Mutating a minibinder against the CRISPR protein Cmr5

The target is Cmr5, a protein associated with the type III-B CRISPR/RAMP module, here from Cyanobacteriota. The sequence used may represent only one domain of it. The site is a mostly helical surface that includes a few loop residues, and the binder is a helical miniprotein of 86 residues.

Target sequence: MTTLDTRTIITPVYEALSGLRNQYNKNNTRLKEQKNQAVELYTYLATWGMMRLKAEEKALSQDGKKDVVKKYFQCLAQITSKPNLAQDSGLDTLKTLSSDEYLGLTGLGLAIAQEFGFWATAIYADITGDD

Starting binder sequence: MKKLPSKELIKRLEEAAKEYGKKFGDKDEFAELVDFIKENPNLAVELYHFAEKFFKKQFGLTEEQVLYRAVDLAFLYFLKEKEKKQ

The two are predicted to dock like this:
Amino acid sequence: MTTLDTRTIITPVYEALSGLRNQYNKNNTRLKEQKNQAVELYTYLATWGMMRLKAEEKALSQDGKKDVVKKYFQCLAQITSKPNLAQDSGLDTLKTLSSDEYLGLTGLGLAIAQEFGFWATAIYADITGDD
Amino acid sequence: MKKLPSKELIKRLEEAAKEYGKKFGDKDEFAELVDFIKENPNLAVELYHFAEKFFKKQFGLTEEQVLYRAVDLAFLYFLKEKEKKQ
């Protein structure tokens, strides 16, 4: 049985992005990077998958993009009650999931990524030049 | 609605696995994934249809993205089979 309660997802996502915006409010370069990553999360996840996205937490060169990927996994960990997903060991956790668990997590992850993209448009509305 | 023939689908999954491997940087392991798909064609087809059913309707993923989701699942099976041999 699948329950898609967007309100359960919306609050952690909104708080994560609002927090980043407030923390880096005078750093336009970092805010542009954050916006770009947040609007691209859904497509990235759909194309490359959860394991690749977790690896980007350390591999990305742009700090603002790292910020968003870290917040994404923090939200995922909170919503799923799997705190290891937000930690360095999260990649190992993903590799040990059953196929059904990984599929379900990816589906939930796409829903969370969709909210990241939507709320980033609103929260970062004044940040332009990010094509 | 078009369905790919099984032979064509396997070829496209192999090609997708190669492209997926270019992004990971461990080409030896992804060459083994390609071989795993070749050696397990019924599983590979099953994983594609599973990914198609789950992702295409609910999330609007493209056919190419569904191929990559199926490769991601195949990789998970491959890793578990490697652990059993250790």

One side of the site runs from target Tyr42 to Arg52, and the other from Leu94 to Gln114. At the start, the binder's first helix lies by target Trp48 and Arg52. Its third helix and the following loop cover target Leu103, Gly107 and Leu110, and its fourth helix stretches from target Ala46 past Tyr102 to Leu97.

All structures and effects here are computed by a model, and none is measured in an assay. Each trial mutates the template, meaning the best design so far, and is compared with it. Mutations are always in the binder.

Trial 1. Phe55→Leu changes a third-helix residue whose ring rests against target Leu103, Thr106 and Leu110. The mutation is predicted to be neutral and is not kept. Leucine reaches only Leu103. Nearby, binder Phe54 loses target Gly107 and binder Leu61 loses target Ala46, while binder Phe59 settles against target Tyr42. A smaller hydrophobic side chain seems sufficient here, perhaps because Phe59 partly compensates.

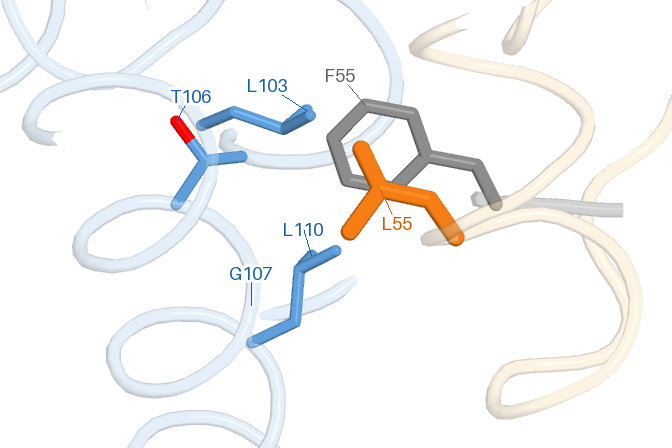
Phe55→Leu beside target Leu103, Thr106, Gly107 and Leu110, with the old side chain in gray, the new one in orange and target residues in blue. Only one of the repeated predictions is pictured each time, with dashes for its possible hydrogen bonds; the text follows the consensus of the predictions, so the two can differ.

Trial 2. Lys23→Glu reverses the charge of a first-helix residue that leans on target Trp48. The predicted effect is neutral, so Lys23 stays. Glutamate gives up the tryptophan and only grazes target Arg52. Opposite charges could attract here, but no firm salt bridge appears, and the lysine's contact with Trp48 seems to matter little.

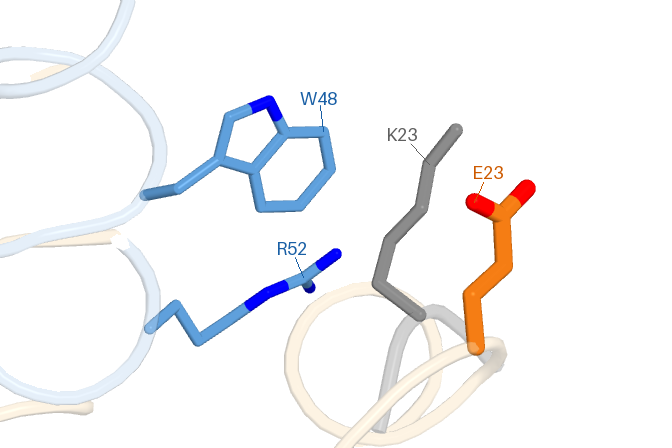
Lys23→Glu with target Trp48 and Arg52.

Trial 3. Phe75→Tyr adds a hydroxyl to a fourth-helix ring that sits against target Met51. This is predicted to be strongly beneficial, and the variant becomes the template. Tyrosine keeps the Met51 contact. Along the same helix, binder Asp72 now also meets Met51, and binder Leu73 takes over from Tyr77 against target Ser99. The hydroxyl may suit a partly exposed position or help the helix seat differently, but it forms no evident hydrogen bond to the target, and the contacts do not explain so large a gain.

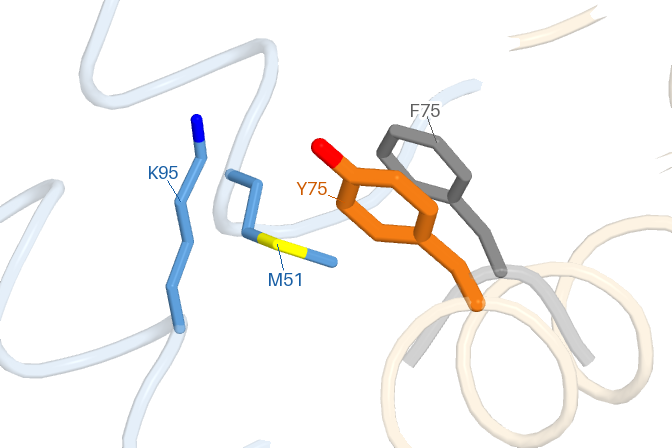
Phe75→Tyr with target Met51 and Lys95.

Trial 4. Phe55→Leu is tried on the Tyr75 template, where the phenylalanine still touches target Leu103, Thr106 and Leu110. Again the mutation is predicted to be neutral, and it is left out. Leucine holds only Leu103, and the same neighboring contacts with target Gly107 and Ala46 disappear. Binder Phe59 picks up target Tyr42 and Gln114, and binder Leu73 picks up target Tyr102. Contacts seem to be redistributed with no net gain.

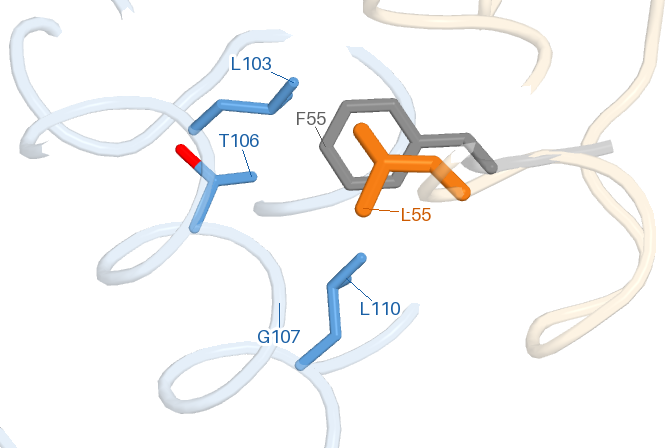
Phe55→Leu on the Tyr75 template, with target Leu103, Thr106, Gly107 and Leu110.

Trial 5. Asp72→Glu lengthens an acidic side chain in the fourth helix that touches target Met51 and Tyr102 and hydrogen-bonds to the latter. The longer residue is predicted to be beneficial and joins the template. Glutamate preserves those interactions and extends to target Gly49, while binder Tyr75 gains a contact with target Lys95. The extra methylene probably lets the carboxylate meet the tyrosine hydroxyl more comfortably and fills more of the space beside Met51.

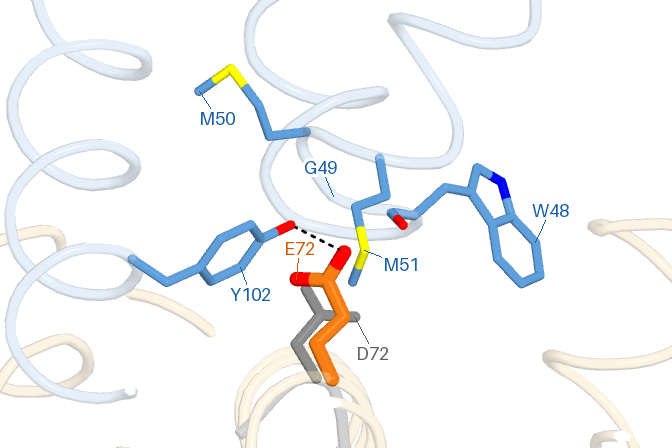
Asp72→Glu among target Trp48, Gly49, Met50, Met51 and Tyr102.

Trial 6. Lys80→Tyr replaces a residue late in the fourth helix that donates a hydrogen bond to the backbone of target Leu97. The change is predicted to be strongly deleterious, and the template keeps its lysine. Tyrosine finds no lasting contact with the target, and a new contact between binder Lys23 and target Arg52 does not make up for it. A flexible side chain tipped with an amine is well suited to reaching exposed carbonyls where a target helix turns into a loop. A rigid ring probably cannot supply that anchor.

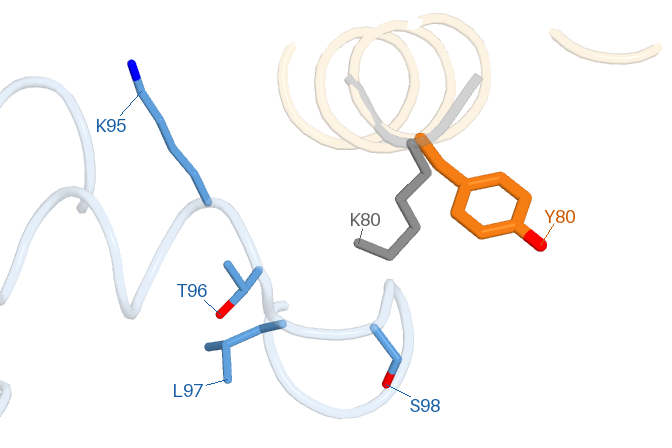
Lys80→Tyr near target Lys95, Thr96, Leu97 and Ser98.

Trial 7. Phe54→Asn puts a small amide in place of a third-helix ring that covers target Leu103 and Gly107. It is predicted to be deleterious and is dropped. Asparagine still touches Leu103 but falls short of Gly107. Glycine leaves a shallow hollow on a helix surface, which a broad nonpolar ring can cover. The likely cost is poorer coverage, along with a polar group placed next to a leucine.

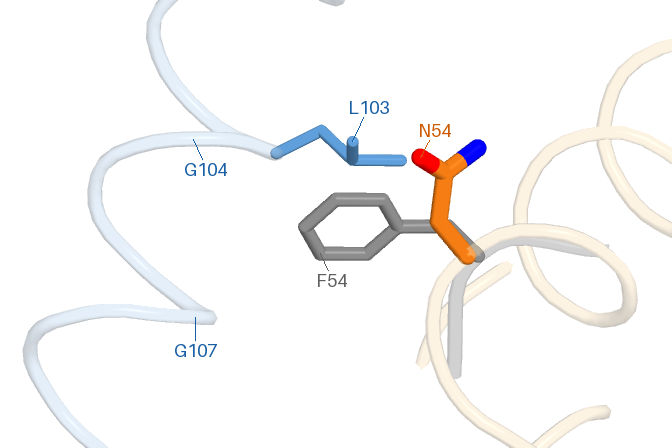
Phe54→Asn facing target Leu103, Gly104 and Gly107.

Trial 8. Gln65→Arg alters a residue early in the fourth helix, which in this template touches target Ala46 and hydrogen-bonds to Thr47. The model predicts a deleterious effect, so Gln65 remains. Arginine keeps both interactions and lies more closely against Thr47, but its neighbors suffer. Binder Phe59 loses its backbone hydrogen bond to target Tyr42, binder Leu61 leaves target Ala46, and binder Glu72 leaves target Gly49. The bulkier side chain may nudge the binder's loop away from the target, so good contacts at the mutated position can be misleading.

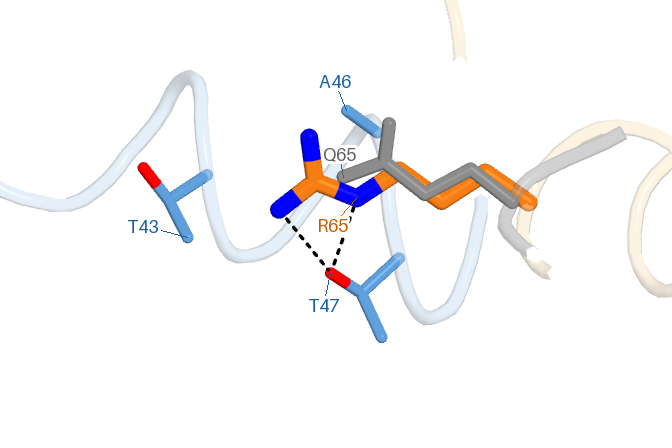
Gln65→Arg with target Thr43, Ala46 and Thr47.

Trial 9. Gln65→Leu and Glu72→Val together make two polar fourth-helix positions hydrophobic. Gln65 touches target Ala46 and bonds to Thr47, while Glu72 touches target Gly49 and Met51 and bonds to Tyr102. The pair is predicted to be strongly deleterious, and neither is adopted. The model can no longer place the binder reliably, so no new contacts can be read. Neither replacement side chain can form hydrogen bonds, and valine is also a poor helix former. Both are plausible causes, but the loss cannot be assigned to either mutation alone.

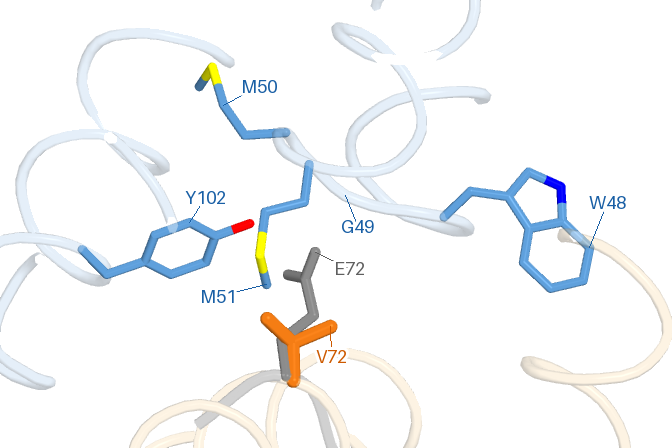
Glu72→Val, with the variant laid onto the earlier design's pose, among target Trp48, Gly49, Met50, Met51 and Tyr102.

Trial 10. Tyr75→Phe removes the hydroxyl from the ring that now touches target Met51 and Lys95. This reversal is predicted to be deleterious, and Tyr75 is retained. Phenylalanine keeps Met51 but loses Lys95. In the first helix, binder Lys23 loses a backbone hydrogen bond with target Arg52, while binder Tyr20 gains a contact with that arginine. Tyrosine is thus preferred with either Asp72 or Glu72 in the binder. Its reach toward Lys95 may help, though that contact was absent in trial 3 and cannot be the whole reason.

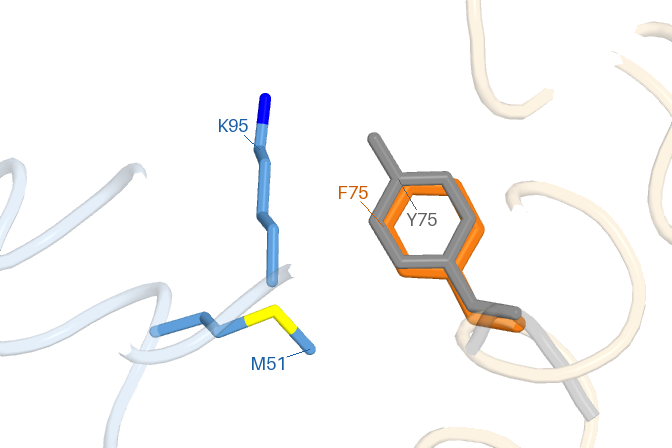
Tyr75→Phe with target Met51 and Lys95.

Trial 11. Tyr20→Met exchanges a first-helix ring that lies against target Trp48 and hydrogen-bonds to its backbone. The result is predicted to be neutral, leaving the template unchanged. Methionine only brushes Trp48. The backbone bond between binder Lys23 and target Arg52 also goes, as do the contacts of binder Phe24 with target Met51 and binder Tyr68 with Trp48. That these losses cost so little suggests that this edge of the interface bears little of the load.

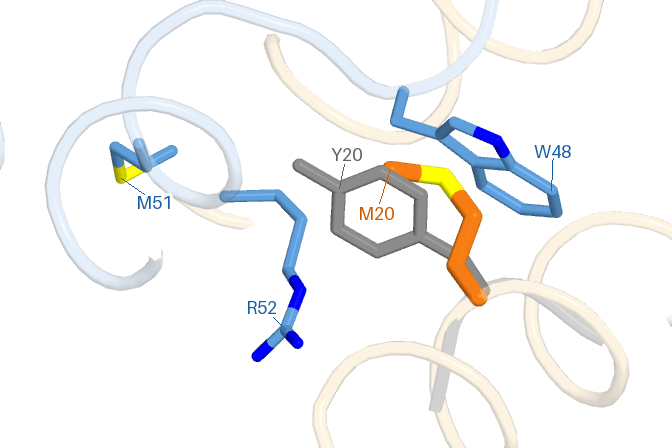
Tyr20→Met near target Trp48, Met51 and Arg52.

Trial 12. Phe50→Asp swaps a third-helix ring that touches target Leu103 for a short acid. The swap is predicted to be beneficial and is carried forward. Aspartate makes no persistent contact with the target, and binder Tyr75 loses target Lys95, so the contacts do not account for the gain. One possibility is that the ring crowds the rim of the interface, where a small polar residue can face solvent instead.

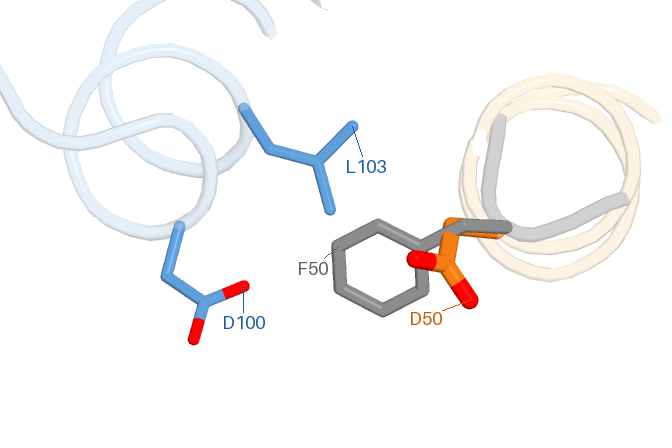
Phe50→Asp near target Asp100 and Leu103.

Trial 13. Phe24→Met and Phe55→Leu replace two rings with aliphatic side chains. Phe24, in the first helix, touches target Met51 and Arg52, and Phe55 touches target Leu103, Thr106 and Leu110. Together they are predicted to be beneficial, and both enter the template. Methionine keeps both partners, while leucine again keeps only Leu103. Binder Phe54 shifts from target Gly107 to Gly104, and binder Phe59 gains target Tyr42. Binder Leu61 and Glu72 lose target Ala46 and Gly49, respectively, and binder Asp50 ends up near the similarly charged target Asp100. Since Phe55→Leu was neutral twice, a better fit of the flexible Met24 is a tempting explanation. However, Met24 is not tested alone and the template has changed, so the credit belongs to the pair.

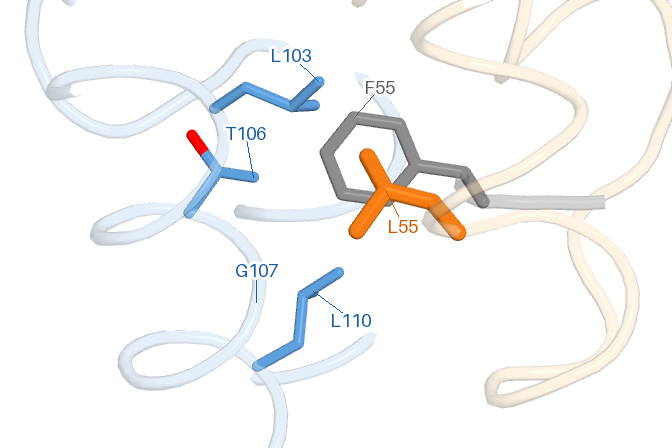
Phe55→Leu, one of the two mutations, with target Leu103, Thr106, Gly107 and Leu110.

Trial 14. Leu9→Ile changes the branching of a first-helix residue that lies away from the target. It is predicted to be neutral, and Leu9 stays. Isoleucine makes no target contact either, and the binder's fold presumably accommodates both shapes.

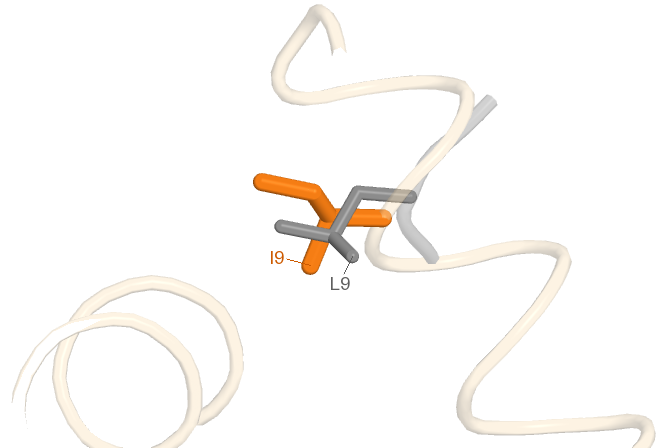
Leu9→Ile, with no target residue close enough to be drawn.

Trial 15. Ile10→Leu in the first helix is combined with Glu64→Arg in the fourth. Neither original residue has a stable contact with the target. The combination is predicted to be neutral and is not taken up. Leu10 remains clear of the target, and Arg64 only skims target Thr47 and Trp48. Such a glancing approach probably buries too little surface to matter.

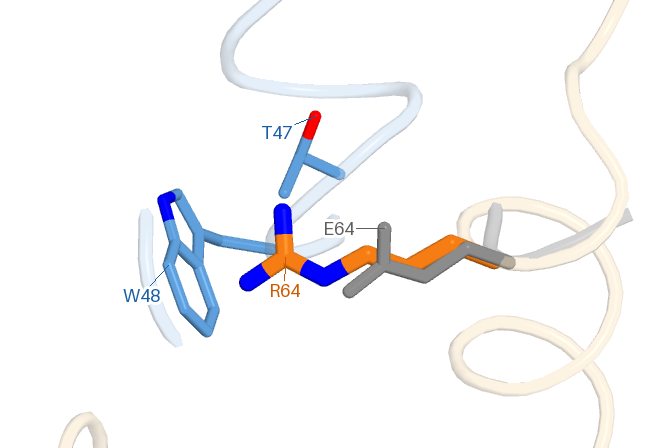
Glu64→Arg, one of the two mutations, near target Thr47 and Trp48.

Trial 16. Asp50→Asn and Arg69→Gln each remove a charge. Asp50 sits near target Asp100, and Arg69, in the fourth helix, hydrogen-bonds to the backbone of target Leu45, Ala46 and Thr47. The double mutation is predicted to be deleterious, so the template stands. Asn50 removes the pairing of negative charges and lightly touches target Leu103. Gln69 keeps the bonds to Leu45 and Ala46 but loses Thr47, and binder Leu73 loses its backbone bond with target Ser99. Binder Leu61 regains Ala46, and binder Glu72 regains target Gly49 and bonds to the backbone of target Met50, without rescuing the design. Arginine's broad, charged tip probably suits the carbonyls at the end of this target helix better than an amide does, although the two mutations are not separated.

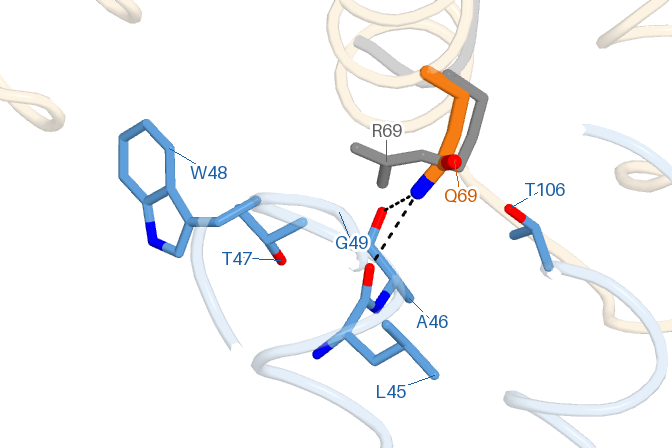
Arg69→Gln, one of the two mutations, with target Leu45, Ala46, Thr47, Trp48, Gly49 and Thr106.

The best design overall is the template from trial 13, carrying Phe24→Met, Phe50→Asp, Phe55→Leu, Asp72→Glu and Phe75→Tyr. It is predicted to be far better than the start, and its interface is modelled with confidence.

Final binder sequence: MKKLPSKELIKRLEEAAKEYGKKMGDKDEFAELVDFIKENPNLAVELYHDAEKFLKKQFGLTEEQVLYRAVELAYLYFLKEKEKKQ

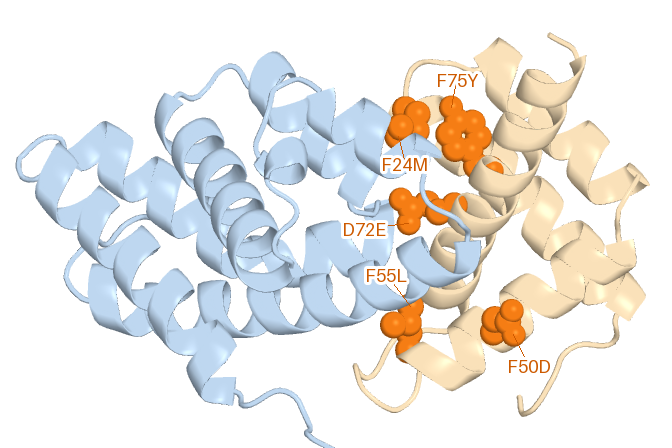
The whole final complex, with the target in pale blue, the binder in pale orange and the side chains that differ from the start as orange spheres.

Against this target, the predictions favor an interface carried by the binder's fourth helix, with polar side chains of the right reach. They prefer glutamate to aspartate at position 72, bonding to target Tyr102, and tyrosine to phenylalanine at 75, over target Met51. Lysine at 80 reaches the target backbone, at Thr96 in the final model and Leu97 earlier. Glutamine at 65 bonds to target Thr47, and arginine at 69 meets the backbone from target Leu45 to Thr47, though the evidence for Arg69 comes from a double mutation. Binder Leu73 and Leu76 add nonpolar contact around target Tyr102 but are untested.

Beside that helix, the models favor nonpolar cover for the target surface from Leu103 to Leu110. Phenylalanine suits binder position 54, either leucine or phenylalanine serves at 55, and the untested Phe59 spreads from target Tyr42 to Gln114. At the rim, aspartate is preferred to phenylalanine at binder position 50, and Met24 is favored in combination with Leu55. Binder positions 9, 10, 20, 23 and 64 tolerate the substitutions tried. The predictions argue against tyrosine at 80, a small polar residue at 54, the bulk of arginine at 65, making 65 and 72 hydrophobic together, and neutralizing 50 and 69 together.